# Substitutions in a nanobody against a deazaflavin-dependent oxidoreductase

The surface covered by the nanobody consisted of several β-strand segments and neighbouring loops of a nitroreductase family deazaflavin-dependent oxidoreductase from Chloroflexota. It combined nonpolar side chains and exposed backbone with polar and acidic groups. All structures and outcomes described here were computed by a predictive model, and real binding may differ.

Target sequence: MWFNPIITELLRSPFHAFISKNMMLITFTGRKSGKSFTTPTNYVRDGEDLFVISYRHRTWWKNLRDGAPVTMRLAGKDCAGIGQVFEDDRSVTDNLLAYLEKVPQVAKYMQVRLDPAGLPELEDVARAARDKVVVRIQVDRKEA

Starting nanobody sequence: EVQLVESGGGLVQAGGSLRLSCVASGINANLDFMAWYRQPPGNERDWVATIVRRLTAYADSVKGRFTVSRDNAKNTLYLQMNSLEPEDTATYYCWDHNNTIWGQGTLVTVSS

Residues are numbered sequentially along each chain, without an antibody numbering scheme.

In the starting model, the binder's CDR2 lay across the target's Pro69, Ala80 to Ile82, and Gln138 to Asp140. Phe33 in CDR1 and His97 in CDR3 also met Pro69, while the framework residue Trp47 rested on the target's Asp66 and Gly67 and hydrogen-bonded to the Asp66 backbone. Each design was made from the running best, initially this starting sequence, and compared with it.

## Design 1: Y58R

The CDR2 substitution Y58R was predicted to be strongly deleterious. The binder's Tyr58 had only grazed the target's Gln84, yet with arginine there the model could not place the nanobody reliably. So slight a contact does not explain the result. The aromatic ring may have supported the binder's own structure, or the added positive charge may have been unsuitable.

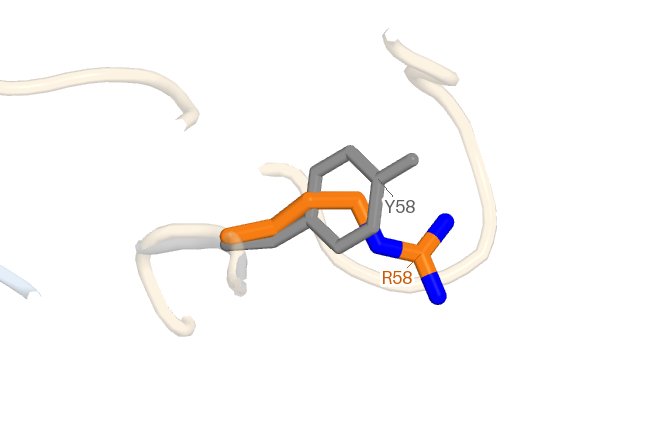
Y58R laid onto the earlier pose, with the old side chain in gray and the new one in orange; target residues, blue in the close-ups, are too distant to be drawn here. Each close-up shows one of several predicted models, with close polar atoms joined by dashes; a bond that most other predictions lack is treated as absent in the text.

## Design 2: A57M

Predicted binding was greatly reduced by A57M, also in CDR2. The methyl group of the binder's Ala57 had rested against the target's Ile82, whereas the variant had no dependable bound structure. Methionine is nonpolar too, but much longer, and the space beside Ile82 may have been too tight for it.

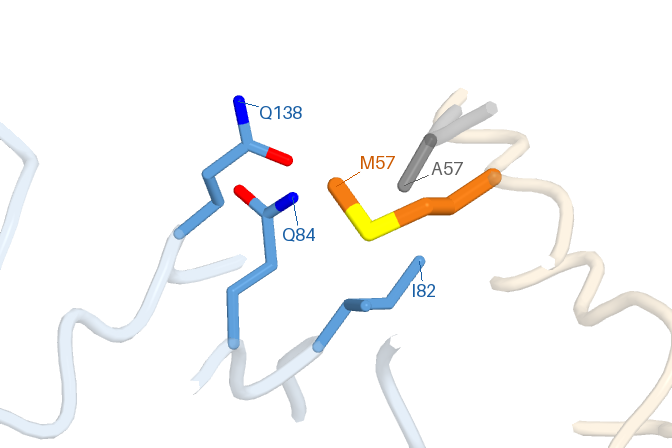
A57M beside the target's Ile82, Gln84 and Gln138.

## Design 3: T50I and L55S

Together, the CDR2 substitutions T50I and L55S were predicted to be highly deleterious, and the docking became uncertain. The binder's Thr50 had hydrogen-bonded to the backbone of the target's Gly67 and touched Pro69 and Ile82. Its Leu55 had covered the target's Gly81, Ile82 and Gln138 to Asp140. Isoleucine lacks a hydroxyl, and serine offers little nonpolar surface, so either change could have been responsible.

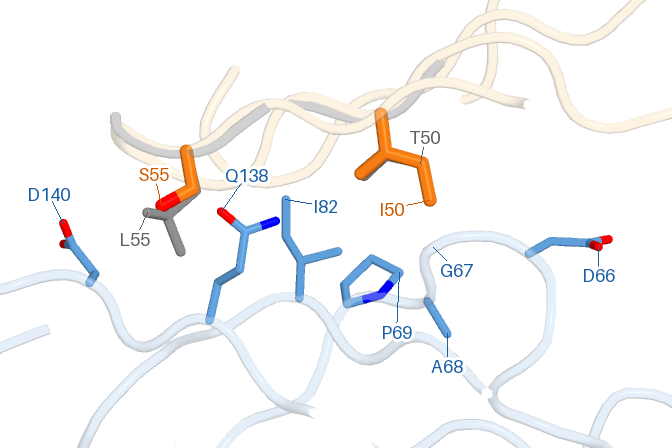
T50I and L55S laid onto the earlier pose, with target residues including Gly67, Pro69, Ile82, Gln138 and Asp140.

## Design 4: Y58K

With Y58K, predicted binding was sharply reduced. Lysine, like arginine, left no trustworthy complex, although the binder's Tyr58 had hardly reached the target's Gln84. Both replacements exchanged an aromatic ring for a flexible, positive side chain, so they could not distinguish the loss of the ring from the gain of charge.

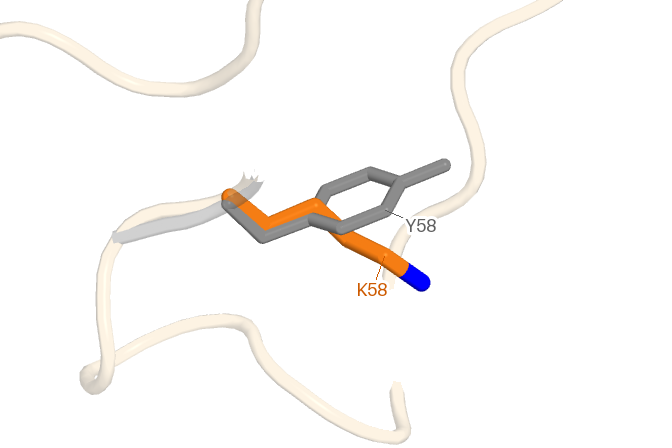
Y58K laid onto the earlier pose, with no target residue near enough to be drawn.

## Design 5: R54N

The substitution R54N in CDR2 was predicted to be strongly deleterious. The binder's Arg54 had formed a salt bridge with the target's Asp140. Asparagine can make hydrogen bonds, but it is shorter and uncharged, and the variant could not be positioned with confidence. This suggested that the ion pair helped to anchor the loop.

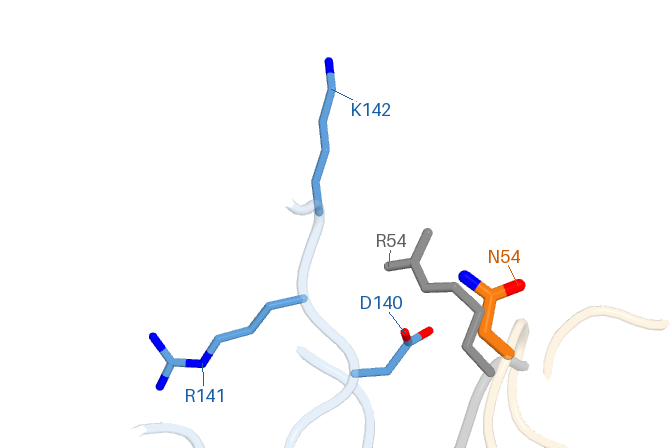
R54N near the target's Asp140, Arg141 and Lys142.

## Design 6: R54T and H97L

Combining R54T with the CDR3 substitution H97L greatly reduced predicted binding. No reliable arrangement of the complex emerged. Threonine could not replace the salt bridge to the target's Asp140, which might alone have accounted for the loss, given Design 5. The binder's His97 had hydrogen-bonded to the target's Thr29 and lain against Thr29 and Pro69, but the separate effect of leucine remained unknown.

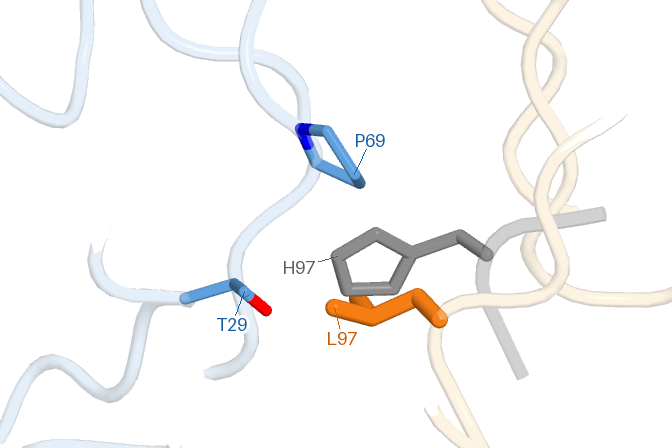
H97L beside the target's Thr29 and Pro69.

## Design 7: R53K and H97N

The pair R53K and H97N was predicted to be highly deleterious, again leaving the binder's placement unresolved. Arg53, in the binder's CDR2, had lain against the target's Ala80 and Asp140, and lysine preserved its charge. Asparagine at binder position 97 remained polar but lacked the ring that had met the target's Pro69. The pair alone did not reveal which change mattered.

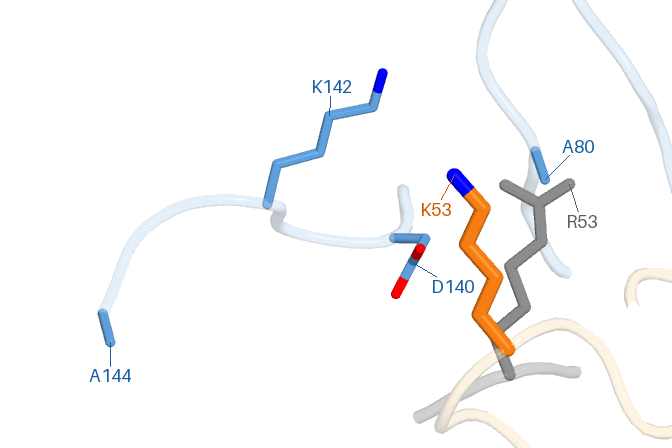
R53K with the target's Ala80, Asp140, Lys142 and Ala144.

## Design 8: T56F

Predicted binding was improved by the CDR2 substitution T56F. The binder's Phe56 kept the hydrogen bond that Thr56 had made to the target's Gln138, since that bond used the binder's main chain. The ring gained no steady contact, and the binder's Phe33 lost its contacts with the target's Pro69 and Thr71. The contacts therefore did not explain the gain, although an effect on loop conformation was possible. This design became the running best.

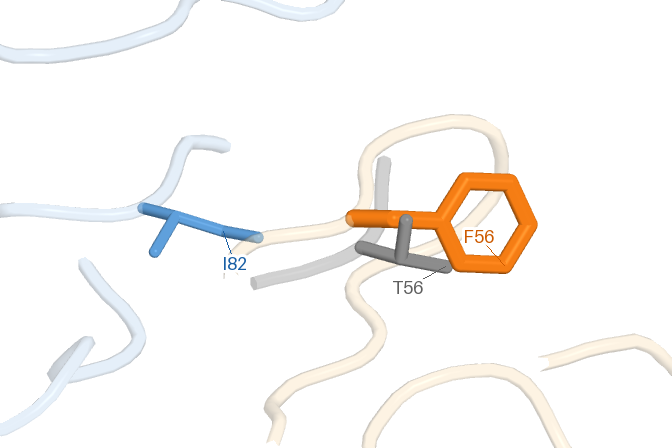
T56F near the target's Ile82.

## Design 9: A57S

On the new running best, A57S was predicted to be strongly deleterious. Serine differs from alanine only by a hydroxyl, yet the model no longer found a convincing complex. A polar group may have been poorly accommodated against the target's nonpolar Ile82. Taken with A57M, the result suggested that binder position 57 needed to be both small and nonpolar.

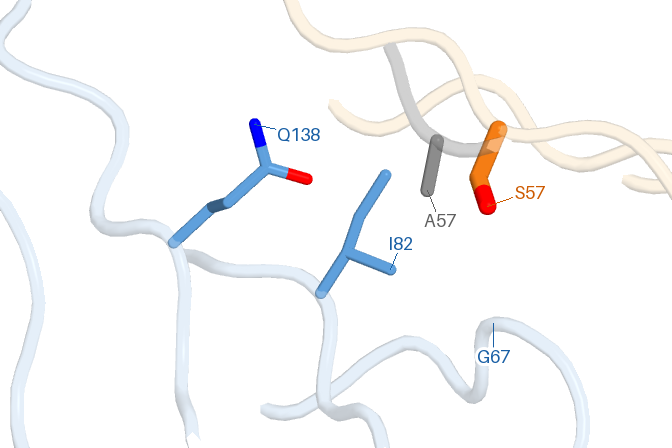
A57S with the target's Gly67, Ile82 and Gln138.

## Design 10: T50S and F56M

When T50S was paired with F56M, predicted binding was markedly reduced and the docking became unreliable. Serine kept a hydroxyl but lacked the methyl group of the binder's Thr50, which had fitted against the target's Gly67, Pro69 and Ile82. Methionine could in principle have kept the main-chain bond to the target's Gln138, but it removed the newly introduced ring. The two effects could not be separated.

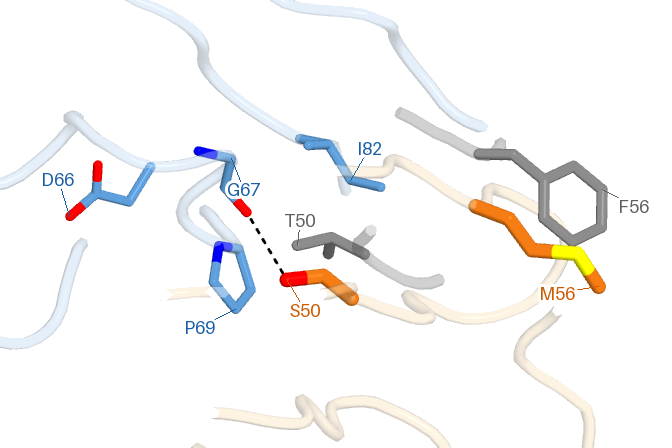
T50S and F56M with the target's Asp66, Gly67, Pro69 and Ile82.

## Design 11: R53K and T100K

The combination of R53K and the CDR3 substitution T100K was predicted to be beneficial. In the running best, the binder's Arg53 had touched only the target's Ala80, whereas Lys53 also reached the acidic Asp140. The binder's Thr100 had made no consistent contact, but the longer Lys100 brushed the target's Thr29 and Gly34.

Neither substitution could be credited alone, and both were carried forward. The tolerance of Lys53 here cast suspicion on H97N in Design 7, although the sequence backgrounds differed.

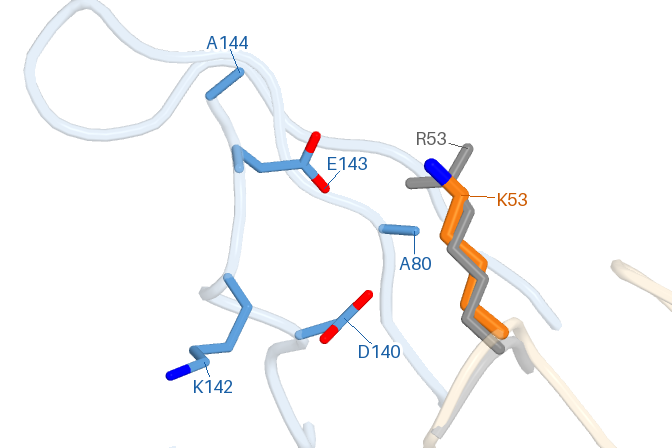
R53K with the target's Ala80, Asp140 and Lys142 to Ala144.

## Design 12: L55G

A large reduction in predicted binding followed L55G. The binder's Leu55 had spanned two target segments, one carrying Gly81 and Ile82 and the other Gln138 to Asp140. With glycine, no bound orientation was well supported. Removing the side chain probably left this patch uncovered and may also have loosened CDR2.

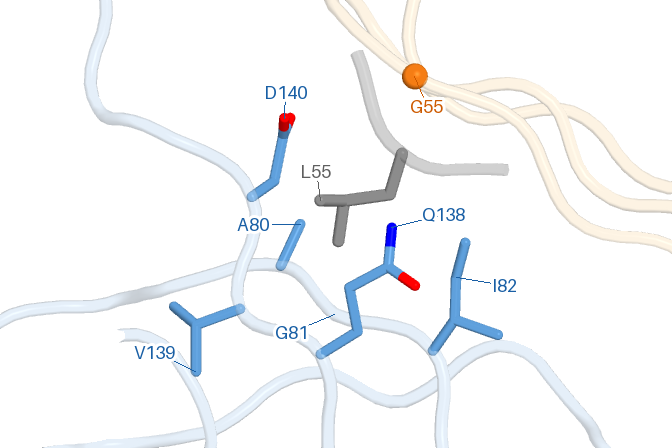
L55G over the target's Ala80 to Ile82 and Gln138 to Asp140.

## Design 13: F33W and L55P

Introducing F33W in CDR1 together with L55P was predicted to be severely deleterious. The complex could not be modelled reliably. Tryptophan enlarged a binder ring that had rested on the target's Ala80, while proline shortened the side chain beside the target's Ile82 and constrained the CDR2 backbone. Losing leucine was a plausible cause in view of L55G, but tryptophan was not tested alone.

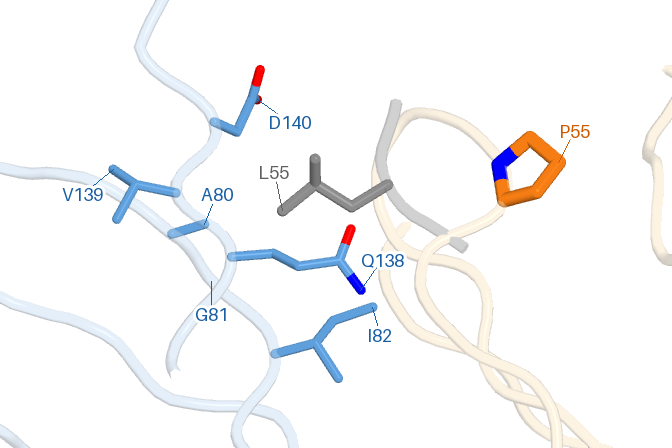
L55P laid onto the earlier pose, with the target's Ala80 to Ile82 and Gln138 to Asp140.

## Design 14: V52Q

The CDR2 substitution V52Q greatly reduced predicted binding. The binder's Val52 had nestled among the target's Pro69, Ala80, Gly81 and Ile82, whereas the glutamine variant had no well-defined position on the target. Its longer, polar side chain was probably a poor fit for this compact, largely nonpolar site.

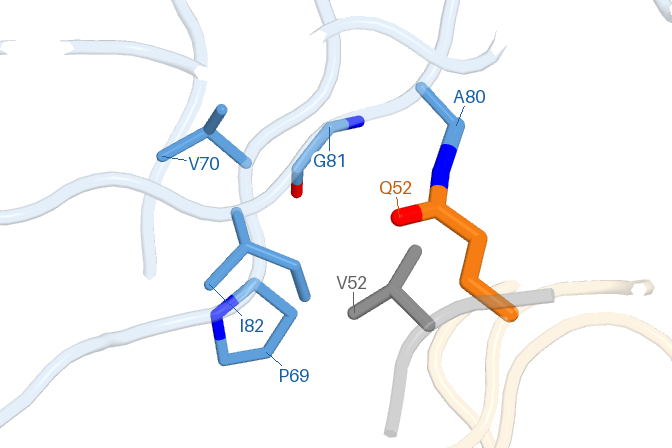
V52Q among the target's Pro69, Val70 and Ala80 to Ile82.

## Design 15: H97Y

The substitution H97Y was predicted to be beneficial. The binder's Tyr97 stayed against the target's Pro69 but gave up the hydrogen bond that histidine had made to Thr29. The binder's Val52 also lost contact with the target's Ala80 and Gly81. Aromatic rings often stack well on proline, so the larger ring may have fitted better, although no new contact confirmed this. Tyr97 joined the running best.

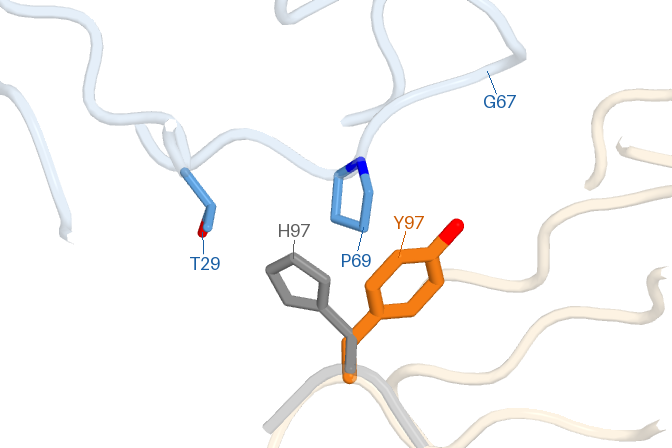
H97Y with the target's Thr29, Gly67 and Pro69.

## Design 16: V52I

Predicted binding was reduced by V52I, though less severely than by V52Q. The binder's Ile52 touched the target's Pro69 and Ile82, just as valine had, so the contacts did not account for the loss. Both replacements were larger than valine, which suggested that space was limited even for a nonpolar side chain.

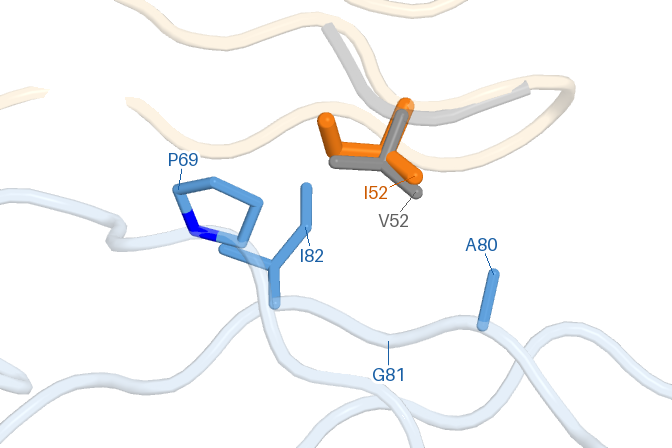
V52I beside the target's Pro69 and Ala80 to Ile82.

## Design 17: F56H

The substitution F56H was predicted to be essentially neutral. The binder's His56 preserved the main-chain hydrogen bond to the target's Gln138. A more polar ring thus served about as well as phenylalanine, consistent with a side chain that made no steady target contact. The running best retained Phe56.

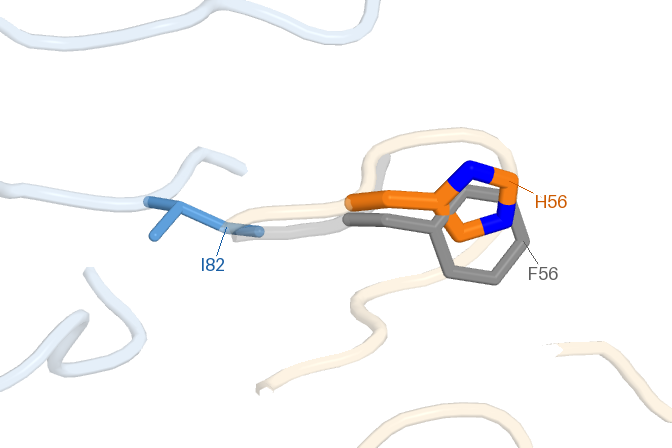
F56H near the target's Ile82.

## The overall best design

Design 15 was the best overall, carrying R53K, T56F, H97Y and T100K. Its predicted binding was greatly improved over that of the starting nanobody, and its interface was modelled with confidence.

Final nanobody sequence: EVQLVESGGGLVQAGGSLRLSCVASGINANLDFMAWYRQPPGNERDWVATIVKRLFAYADSVKGRFTVSRDNAKNTLYLQMNSLEPEDTATYYCWDYNNKIWGQGTLVTVSS

In the final model, the binder's Arg54 kept its salt bridge to the target's Asp140 and also hydrogen-bonded to the backbone of Lys142. The binder's Lys100 formed a hydrogen bond to the backbone of the target's Gly34.

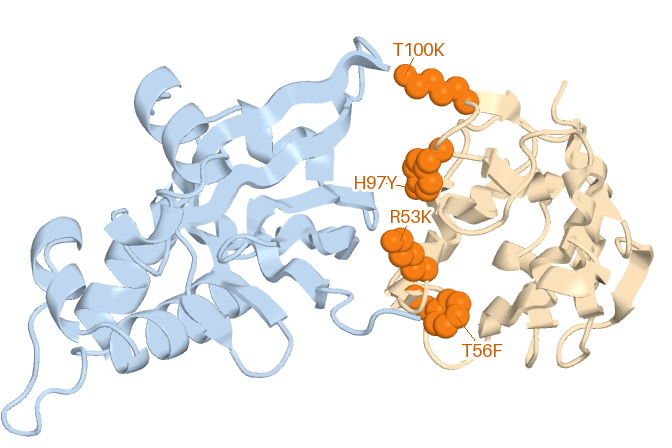
The final complex, with the target in pale blue, the binder in pale orange and the side chains that differ from the start as orange spheres.

## What the predictions favored against this target

The predictions favored a closely fitted CDR2 around the target's Ile82: a substantial nonpolar side chain at binder position 55 (leucine), a compact one at 52 (valine) and a very small one at 57 (alanine). They also favored Arg54 opposite the target's Asp140. The binder's Thr50 and Trp47 supplied hydrogen bonds to the target backbone at Gly67 and Asp66, and its Phe33 covered Ala80, although none of these was varied alone.

Around this core, the preferred binder had tyrosine at 97 against the target's Pro69, and phenylalanine or histidine at 56, whose main chain bonded to the target's Gln138. Lysines at binder positions 53 and 100 were favored as a pair. The changes to avoid, according to the predictions, were enlarging position 52, adding bulk or polarity at 57, stripping the side chain from 55, removing the charge at 54, and replacing Tyr58 with a basic residue.